# Side-chain replacements in a minibinder against ribosomal protein uS8

The target was small ribosomal subunit protein uS8 from Gemmatimonadota.

Target sequence: MSLNDPIADMLTRIRNACASKHRRVDMPLSKMKLEIARILKENNFIQDYRTVENEDGKHLLRVILKYAHGGQSVIRQTKRVSTPGLRKYVGAQEIPRVRNGLGMAILSTSKGIMSDRDARSSNTGGELLALVW

Starting binder sequence: LYERILRVYRQVERLERQIRRSGGQEAFDLGYEQDDAIDELFRLFRRFAREHGDPEFSALSKQAHRAFTANQDEMPLLAEAIERARRVEAAA

Folding the sequences together gives this model.
Amino acid sequence: MSLNDPIADMLTRIRNACASKHRRVDMPLSKMKLEIARILKENNFIQDYRTVENEDGKHLLRVILKYAHGGQSVIRQTKRVSTPGLRKYVGAQEIPRVRNGLGMAILSTSKGIMSDRDARSSNTGGELLALVW
Amino acid sequence: LYERILRVYRQVERLERQIRRSGGQEAFDLGYEQDDAIDELFRLFRRFAREHGDPEFSALSKQAHRAFTANQDEMPLLAEAIERARRVEAAA
């Protein structure tokens, strides 16, 4: 199902690992996933990310998960919006606010992968990849 | 090489005991440190496998690494790999 949608696969792996209270989750590395991890880190949804190797020396993306006091994951939910089967684009004035600013949207724009806040500041729209809260 | 593997493995074991005695943020912080040590251990395992060519060690090493990547319990597999490495080193 998400085998043809690497971003959906990434979000599913993160959500499952958070639900299981794991410290980290590893996934196949890609430039897109690395950029999404950067945005998640910059907005304090994950503790960190790094590149590691699997048993055959191939590169993986490791996401270091973040938990609040009491053990609840900082990432509560993720939603894949634009998919290969149904792309979703928004203009700068159409970018959604997620949970009144407590969450975020992740966009692919002509200026790169960025958060909804950064996209509004740059007055640019793009492909609405995902929502995180 | 084997002696460095043992030093890193003992570090992993010490951290495991510390994690069991701790909770909350401390356990997570110690877990991150342990993960780094386990990553180093797998780098050394790959070198050991390459230098000795032992199929059983190579298989155990890869099983442990896959378990680690999948958030499964790698500790018994690490112990088996260490014991196999000991035997390979003693036979050399």

Every structure and every verdict on binding here came from computation, not measurement.

## Helix 2 and the neighboring helices

The first variant, Asp39Val, replaced a carboxylate on binder helix 2 that formed a salt bridge with target Arg62. This binder was predicted to bind far less avidly than the reference, meaning the best design so far, here the starting sequence. It could not be placed reliably on the target. Valine cannot pair with arginine and is a poor helix former, and either property may have contributed.

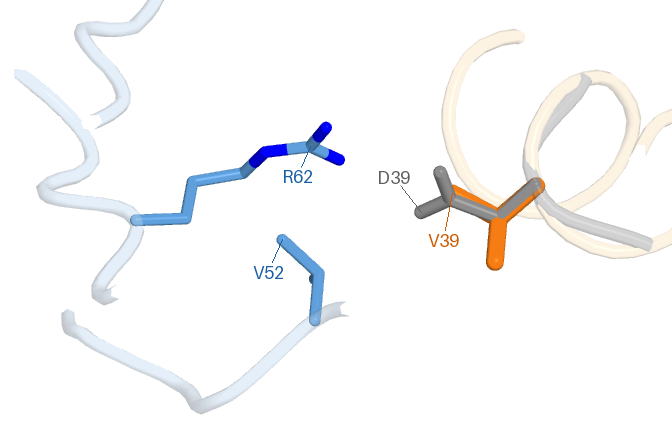
Asp39Val laid onto the reference pose, with the old side chain in gray, the new one in orange, and target Val52 and Arg62 in blue. Only one of the repeated predictions is pictured each time, with dashes for its possible hydrogen bonds; the text follows the consensus of the predictions, so the two can differ.

Glu3Gln+Phe28Tyr changed a helix 1 glutamate with no persistent target contact and a helix 2 ring that lay against target Arg23 and Tyr67. When the pair was modeled, the stability of the complex was essentially unaffected, and the reference stayed. Tyrosine kept the packing and added a hydrogen bond to the backbone of target Leu65. That bond may only have repaid the cost of taking the hydroxyl out of water.

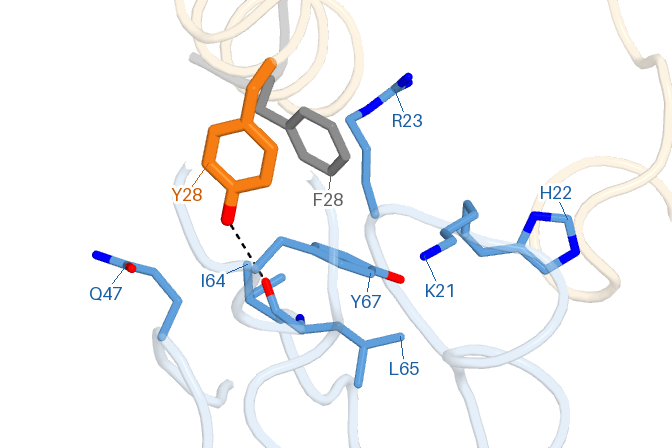
Phe28Tyr with target Lys21, His22, Arg23, Gln47, Ile64, Leu65 and Tyr67.

His65Met, on helix 3, replaced an imidazole that hydrogen-bonded to the backbone of target Glu53 and rested on target Asn54 and Glu55. Next to the reference, the variant was predicted to bind about equally well, and it was not kept. Methionine preserved the packing without the hydrogen bond. Elsewhere, binder Asp39 gained a salt bridge to target Arg50, while binder Lys62 lost its bridge to target Asp56 and binder Asn71 its bond to the target Arg24 side chain. Packing may have been the main requirement at position 65, or the changes may have offset one another.

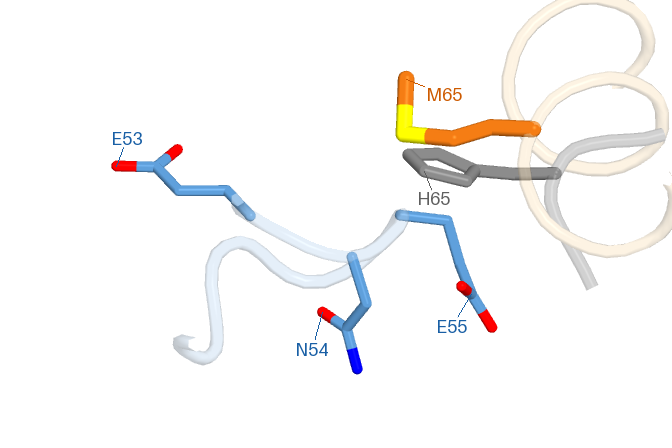
His65Met beside target Glu53, Asn54 and Glu55.

Ile38Ala shortened a helix 2 side chain that had no lasting contact with the target. In the prediction it seemed to help binding, and this variant became the reference. Alanine made no lasting contact either, so the interface contacts did not explain the gain. Alanine favors helices more than a β-branched residue does, and it may have steadied the stretch carrying binder Asp35, Asp36 and Asp39.

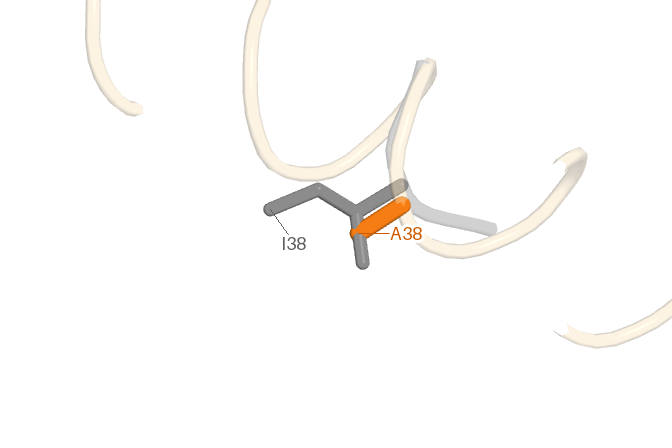
Ile38Ala, with no target residue close enough to be drawn.

## Helix 3 and the following loop

Phe68Arg replaced a helix 3 ring that packed against target Arg24 and Arg62, at a position whose backbone also hydrogen-bonded to that Arg24. The predicted result was a large setback. The backbone bond survived, but the new positive charge sat close to target Arg24, the ring's packing was gone, and binder Phe28 lost contact with target Tyr67. A neutral ring can lie comfortably against arginines, whereas another arginine was probably repelled.

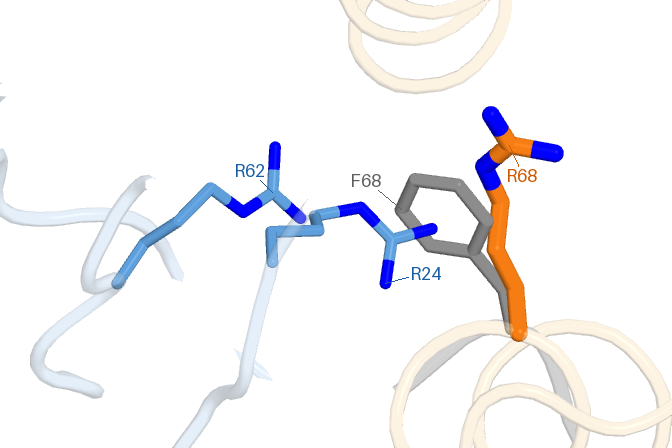
Phe68Arg with target Arg24 and Arg62.

Lys62Gln neutralized a helix 3 residue that leaned on target Glu55 and formed a salt bridge with target Asp56. This binder was expected to bind less avidly than the reference. Glutamine kept the packing but offered the aspartate only a hydrogen bond. Binder Phe28 shifted from target Tyr67 to target Gln47 and Ile64, binder Tyr32 left target Arg23, and binder Arg46 lost its bond to the backbone of target Asn54. The target's acidic loop likely preferred a charged partner, though these other shifts may have shared the cost.

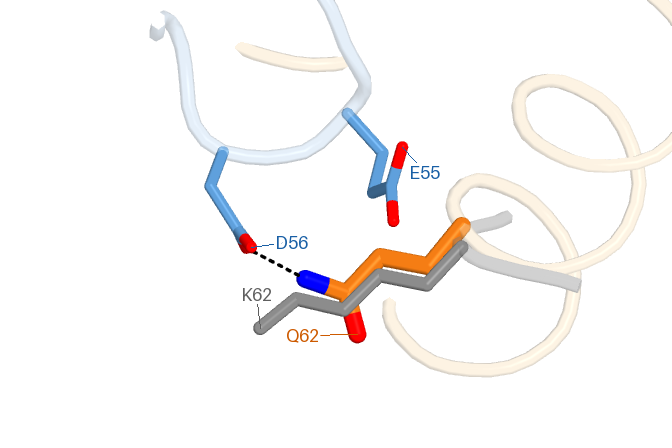
Lys62Gln beside target Glu55 and Asp56.

Arg46Lys+Asn71Gln altered separate parts of the interface. Binder Arg46, on helix 2, paired with target Glu53 and hydrogen-bonded to the backbone of target Asn54. Binder Asn71, in the loop after helix 3, touched target His22 and hydrogen-bonded to the backbone and side chain of target Arg24. When the pair was modeled, the complex was strongly destabilized, and no dependable binding arrangement emerged. Both replacements preserve charge but move the hydrogen-bonding atoms, which suggested that geometry mattered at one site or both.

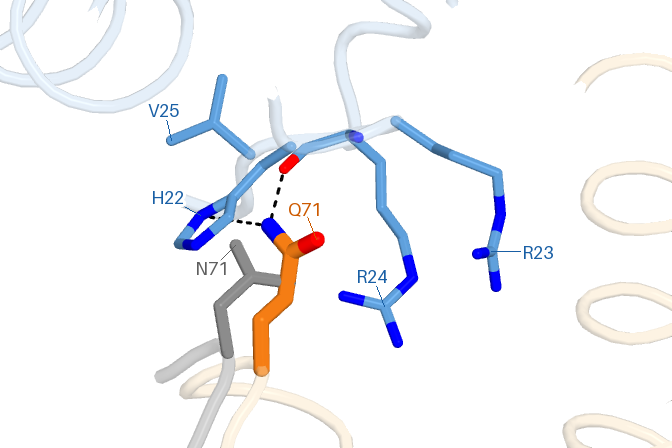
Asn71Gln with target His22, Arg23, Arg24 and Val25.

Asn71Asp changed only the loop residue, putting a similarly shaped carboxylate where the amide had met target His22 and Arg24. Next to the reference, the variant was predicted to bind far worse, and its position on the target was uncertain. An acid beside an arginine might look attractive, but aspartate cannot donate a hydrogen bond from its side chain. The backbone of target Arg24 probably needed that donor.

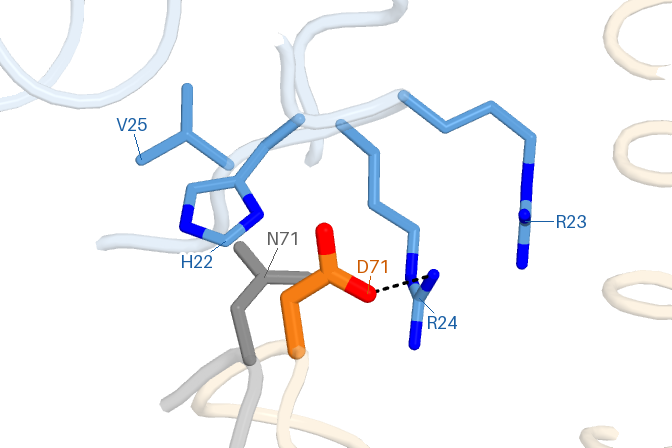
Asn71Asp with target His22, Arg23, Arg24 and Val25.

## Along helix 2, with a site on helix 4

Asp29Asn+Glu74Phe removed acids from helices 2 and 4, neither in steady contact with the target. Together the replacements seemed to help predicted binding, and both joined Ile38Ala in the reference. Neither new side chain engaged the target steadily, while binder Phe28 lost its packing with target Tyr67 and binder Tyr32 with target Arg23. The contacts thus left the gain unexplained. A change in overall charge or helix packing was possible, but neither replacement could be credited alone.

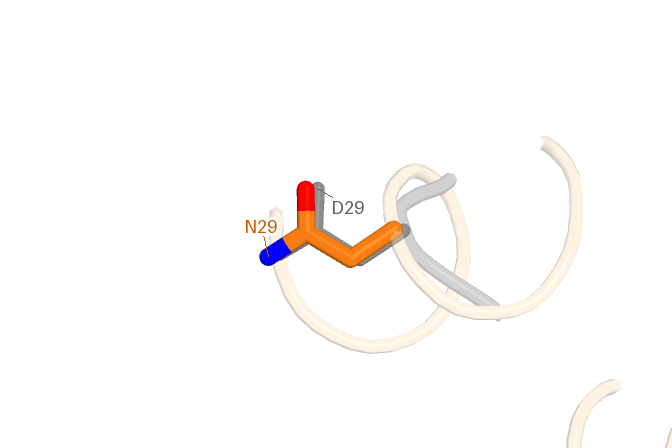
Asp29Asn, with no target residue near enough to be shown.

Arg46Glu reversed the charge of a residue that, in this reference, only grazed target Glu53, Asn54, Glu55 and Gly57. The computed outcome was a major setback. Binder Phe28 regained target Tyr67, but the new carboxylate lay near that of target Glu53. Repulsion was the likely cause, since charges act on one another even without close packing.

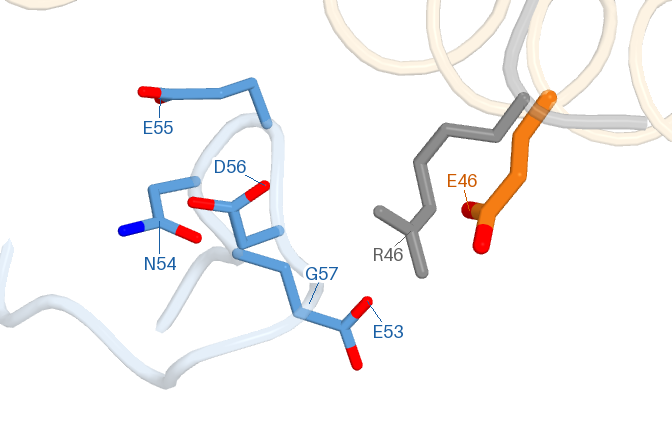
Arg46Glu beside target Glu53, Asn54, Glu55, Asp56 and Gly57.

Asp35Lys made the opposite reversal, at a residue that formed salt bridges with target Arg23 and Arg24. This binder was predicted to bind far less avidly than the reference, and it found no convincing seat on the target. Lysine presumably both removed the bridges and brought positive charge to an already basic patch.

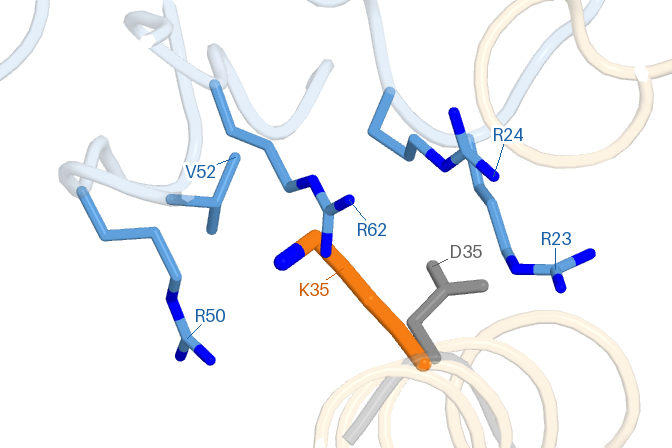
Asp35Lys laid onto the reference pose, with target Arg23, Arg24, Arg50, Val52 and Arg62.

Arg46Asn put a short, neutral amide in place of the arginine that brushed target Glu53 and its neighbors. When it was modeled, the complex was destabilized, though less severely than with glutamate. Asparagine held no persistent target contact. The order of positive over neutral over negative suggested an electrostatic role for position 46, with arginine's length perhaps helping too.

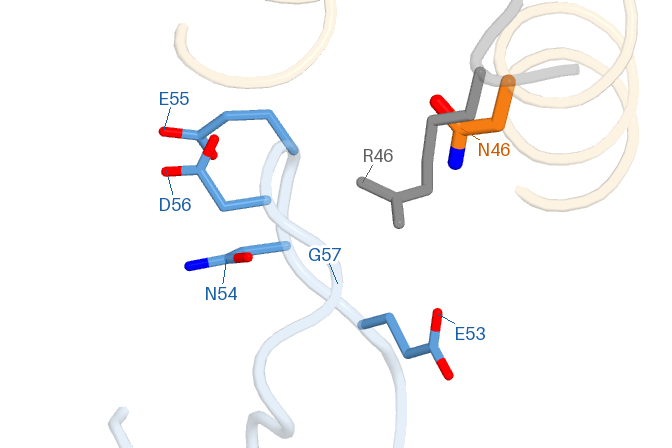
Arg46Asn beside target Glu53, Asn54, Glu55, Asp56 and Gly57.

Asp35Trp exchanged the carboxylate that bridged target Arg23 and Arg24 for a large aromatic group. Compared with the reference, the variant was predicted to bind far worse. Tryptophan packed against both arginines and target Ile64, but the salt bridges disappeared, as did the hydrogen bonds linking target Arg23 to binder Gln34 and the backbone of binder Gly31. Taken with the lysine result, this suggested that the site needed a compact acid, for which extra contact surface was no substitute.

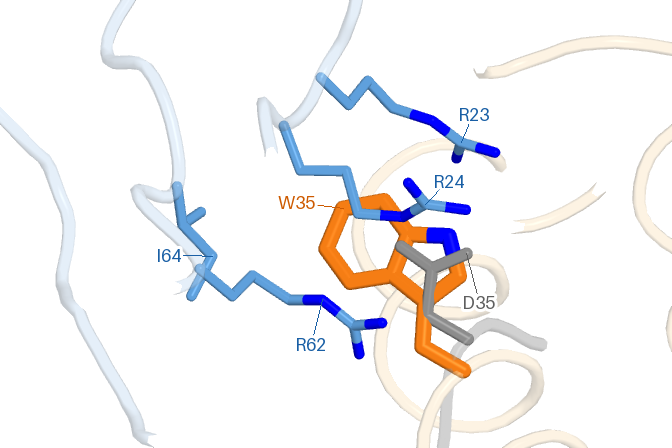
Asp35Trp with target Arg23, Arg24, Arg62 and Ile64.

Tyr32Leu placed a smaller, aliphatic side chain where the tyrosine rested on target Ile64. In the prediction it seemed to help binding greatly, and it was carried into the reference. Leucine kept the same partner, while binder Phe28 recovered target Tyr67 and the backbone of binder Thr69 gained a hydrogen bond to target Arg24. Leucine may have fitted the isoleucine with less crowding, letting the surrounding interface settle.

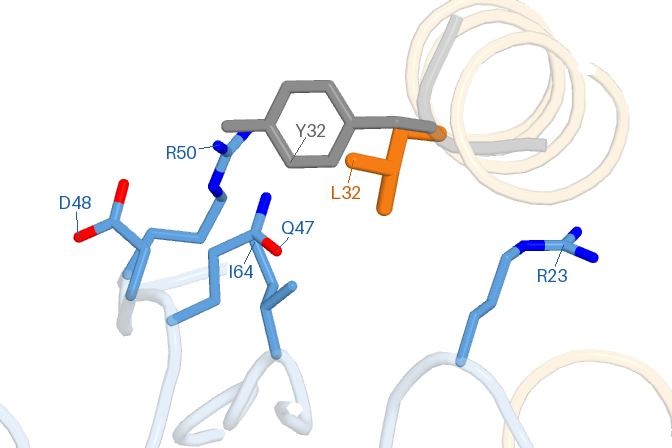
Tyr32Leu with target Arg23, Gln47, Asp48, Arg50 and Ile64.

## Around target Arg23 and Arg24

Asn71Ser shortened the loop residue that touched target His22 and bonded to the backbone and side chain of target Arg24. The predicted result was a neutral change, so asparagine stayed. Serine reproduced all of those contacts. Its hydroxyl can both donate and accept hydrogen bonds, which supported the idea that aspartate had suffered for lack of a donor.

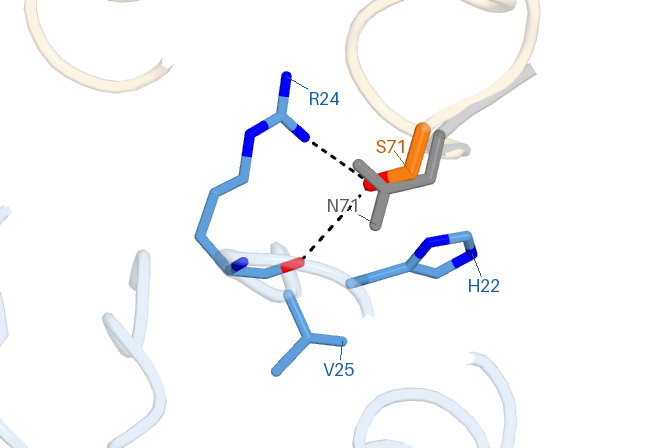
Asn71Ser with target His22, Arg24 and Val25.

Phe68His introduced a smaller, polar ring where phenylalanine lay against target Arg24 and Arg62. This binder was expected to bind about as avidly as the reference and was not adopted. Histidine retained the backbone bond and traded the packing for a side-chain hydrogen bond to target Arg24. Being mostly uncharged at neutral pH, it probably escaped the repulsion that arginine had met here.

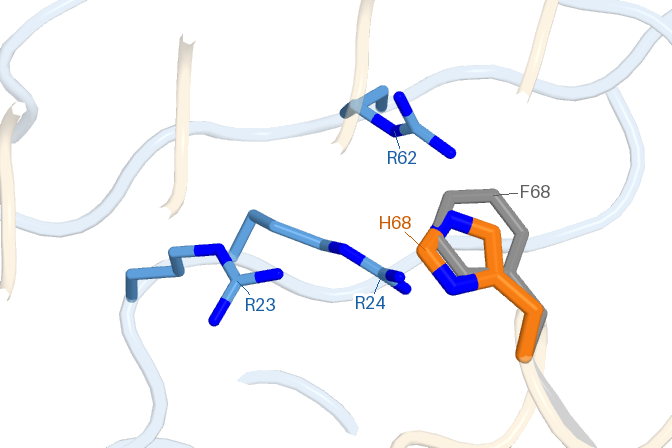
Phe68His with target Arg23, Arg24 and Arg62.

Phe28Tyr was then tried alone, in a reference where the ring contacted target Arg23, Gln47, Ile64 and Tyr67. When it was modeled, the complex was about as stable as before, and phenylalanine remained. Tyrosine again packed on target Arg23 and Tyr67 and bonded to the backbone of target Leu65, but it gave up the other contacts. As in the earlier pair, the added hydrogen bond apparently brought no net benefit.

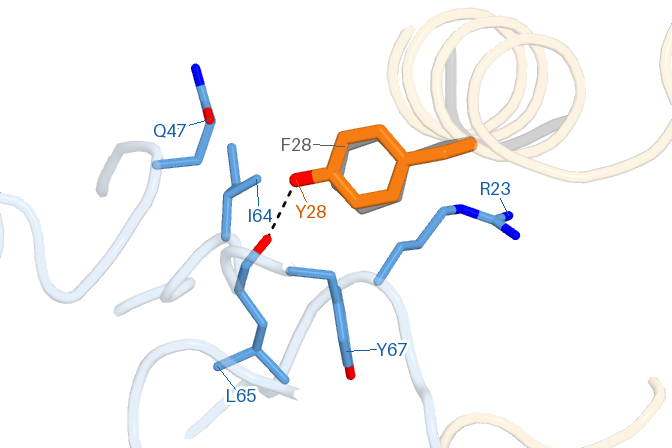
Phe28Tyr with target Arg23, Gln47, Ile64, Leu65 and Tyr67.

Phe68Tyr added a hydroxyl to the ring that packed against target Arg24 and Arg62. Next to the reference, the variant was predicted to bind about equally well, and it was set aside. Tyrosine kept the backbone bond and packing with target Arg24, but met target Arg62 through a hydrogen bond instead. This looked like an even exchange at a position that accepted several neutral rings.

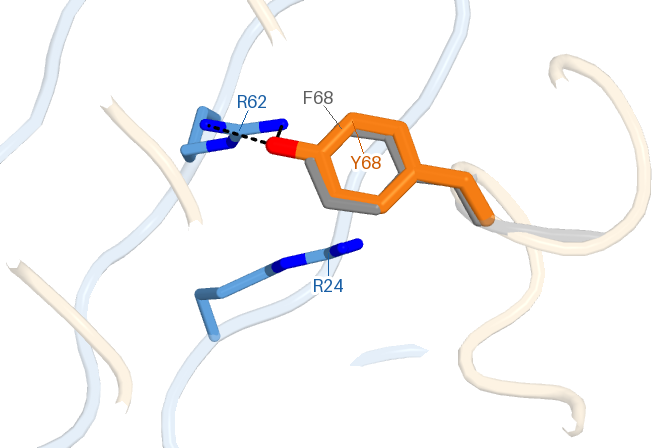
Phe68Tyr with target Arg24 and Arg62.

## The interface as a whole

The best design of the series carried Asp29Asn+Tyr32Leu+Ile38Ala+Glu74Phe. It was predicted to bind far better than the starting design, with a confidently modeled interface.

Final binder sequence: LYERILRVYRQVERLERQIRRSGGQEAFNLGLEQDDAADELFRLFRRFAREHGDPEFSALSKQAHRAFTANQDFMPLLAEAIERARRVEAAA

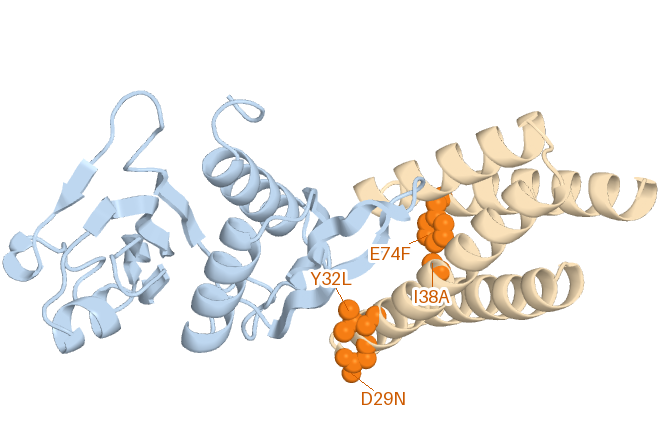
The whole final complex, with the target in pale blue, the binder in pale orange, and side chains that differ from the start as orange spheres.

Above all, the predictions favored a binder that complemented the target's charges patch by patch. On helix 2, binder Asp35 paired with target Arg23 and Arg24, binder Asp39 with target Arg62, and binder Asp36, which was never varied, with target Arg50. The target's acidic stretch called for the reverse, with binder Arg46 reaching target Glu53, binder Lys62 meeting target Asp56, and the untested binder Arg66 pairing with target Glu55.

Around those charges, the predictions favored leucine over tyrosine at binder position 32, against target Ile64, and a neutral ring at 68, whether phenylalanine, tyrosine or histidine. Binder position 71 suited a small side chain able to donate and accept hydrogen bonds, either asparagine or serine. Position 28 accepted phenylalanine or tyrosine, and position 65 histidine or methionine. Away from the target, the models preferred alanine at 38 and the combination of asparagine at 29 with phenylalanine at 74.

The changes to avoid, on these predictions, were giving up the acids at binder positions 35 and 39, neutralizing 46 or 62, and putting aspartate at 71. Bringing like charges together was consistently costly in the models, whether by a base at 35 or 68 or an acid at 46.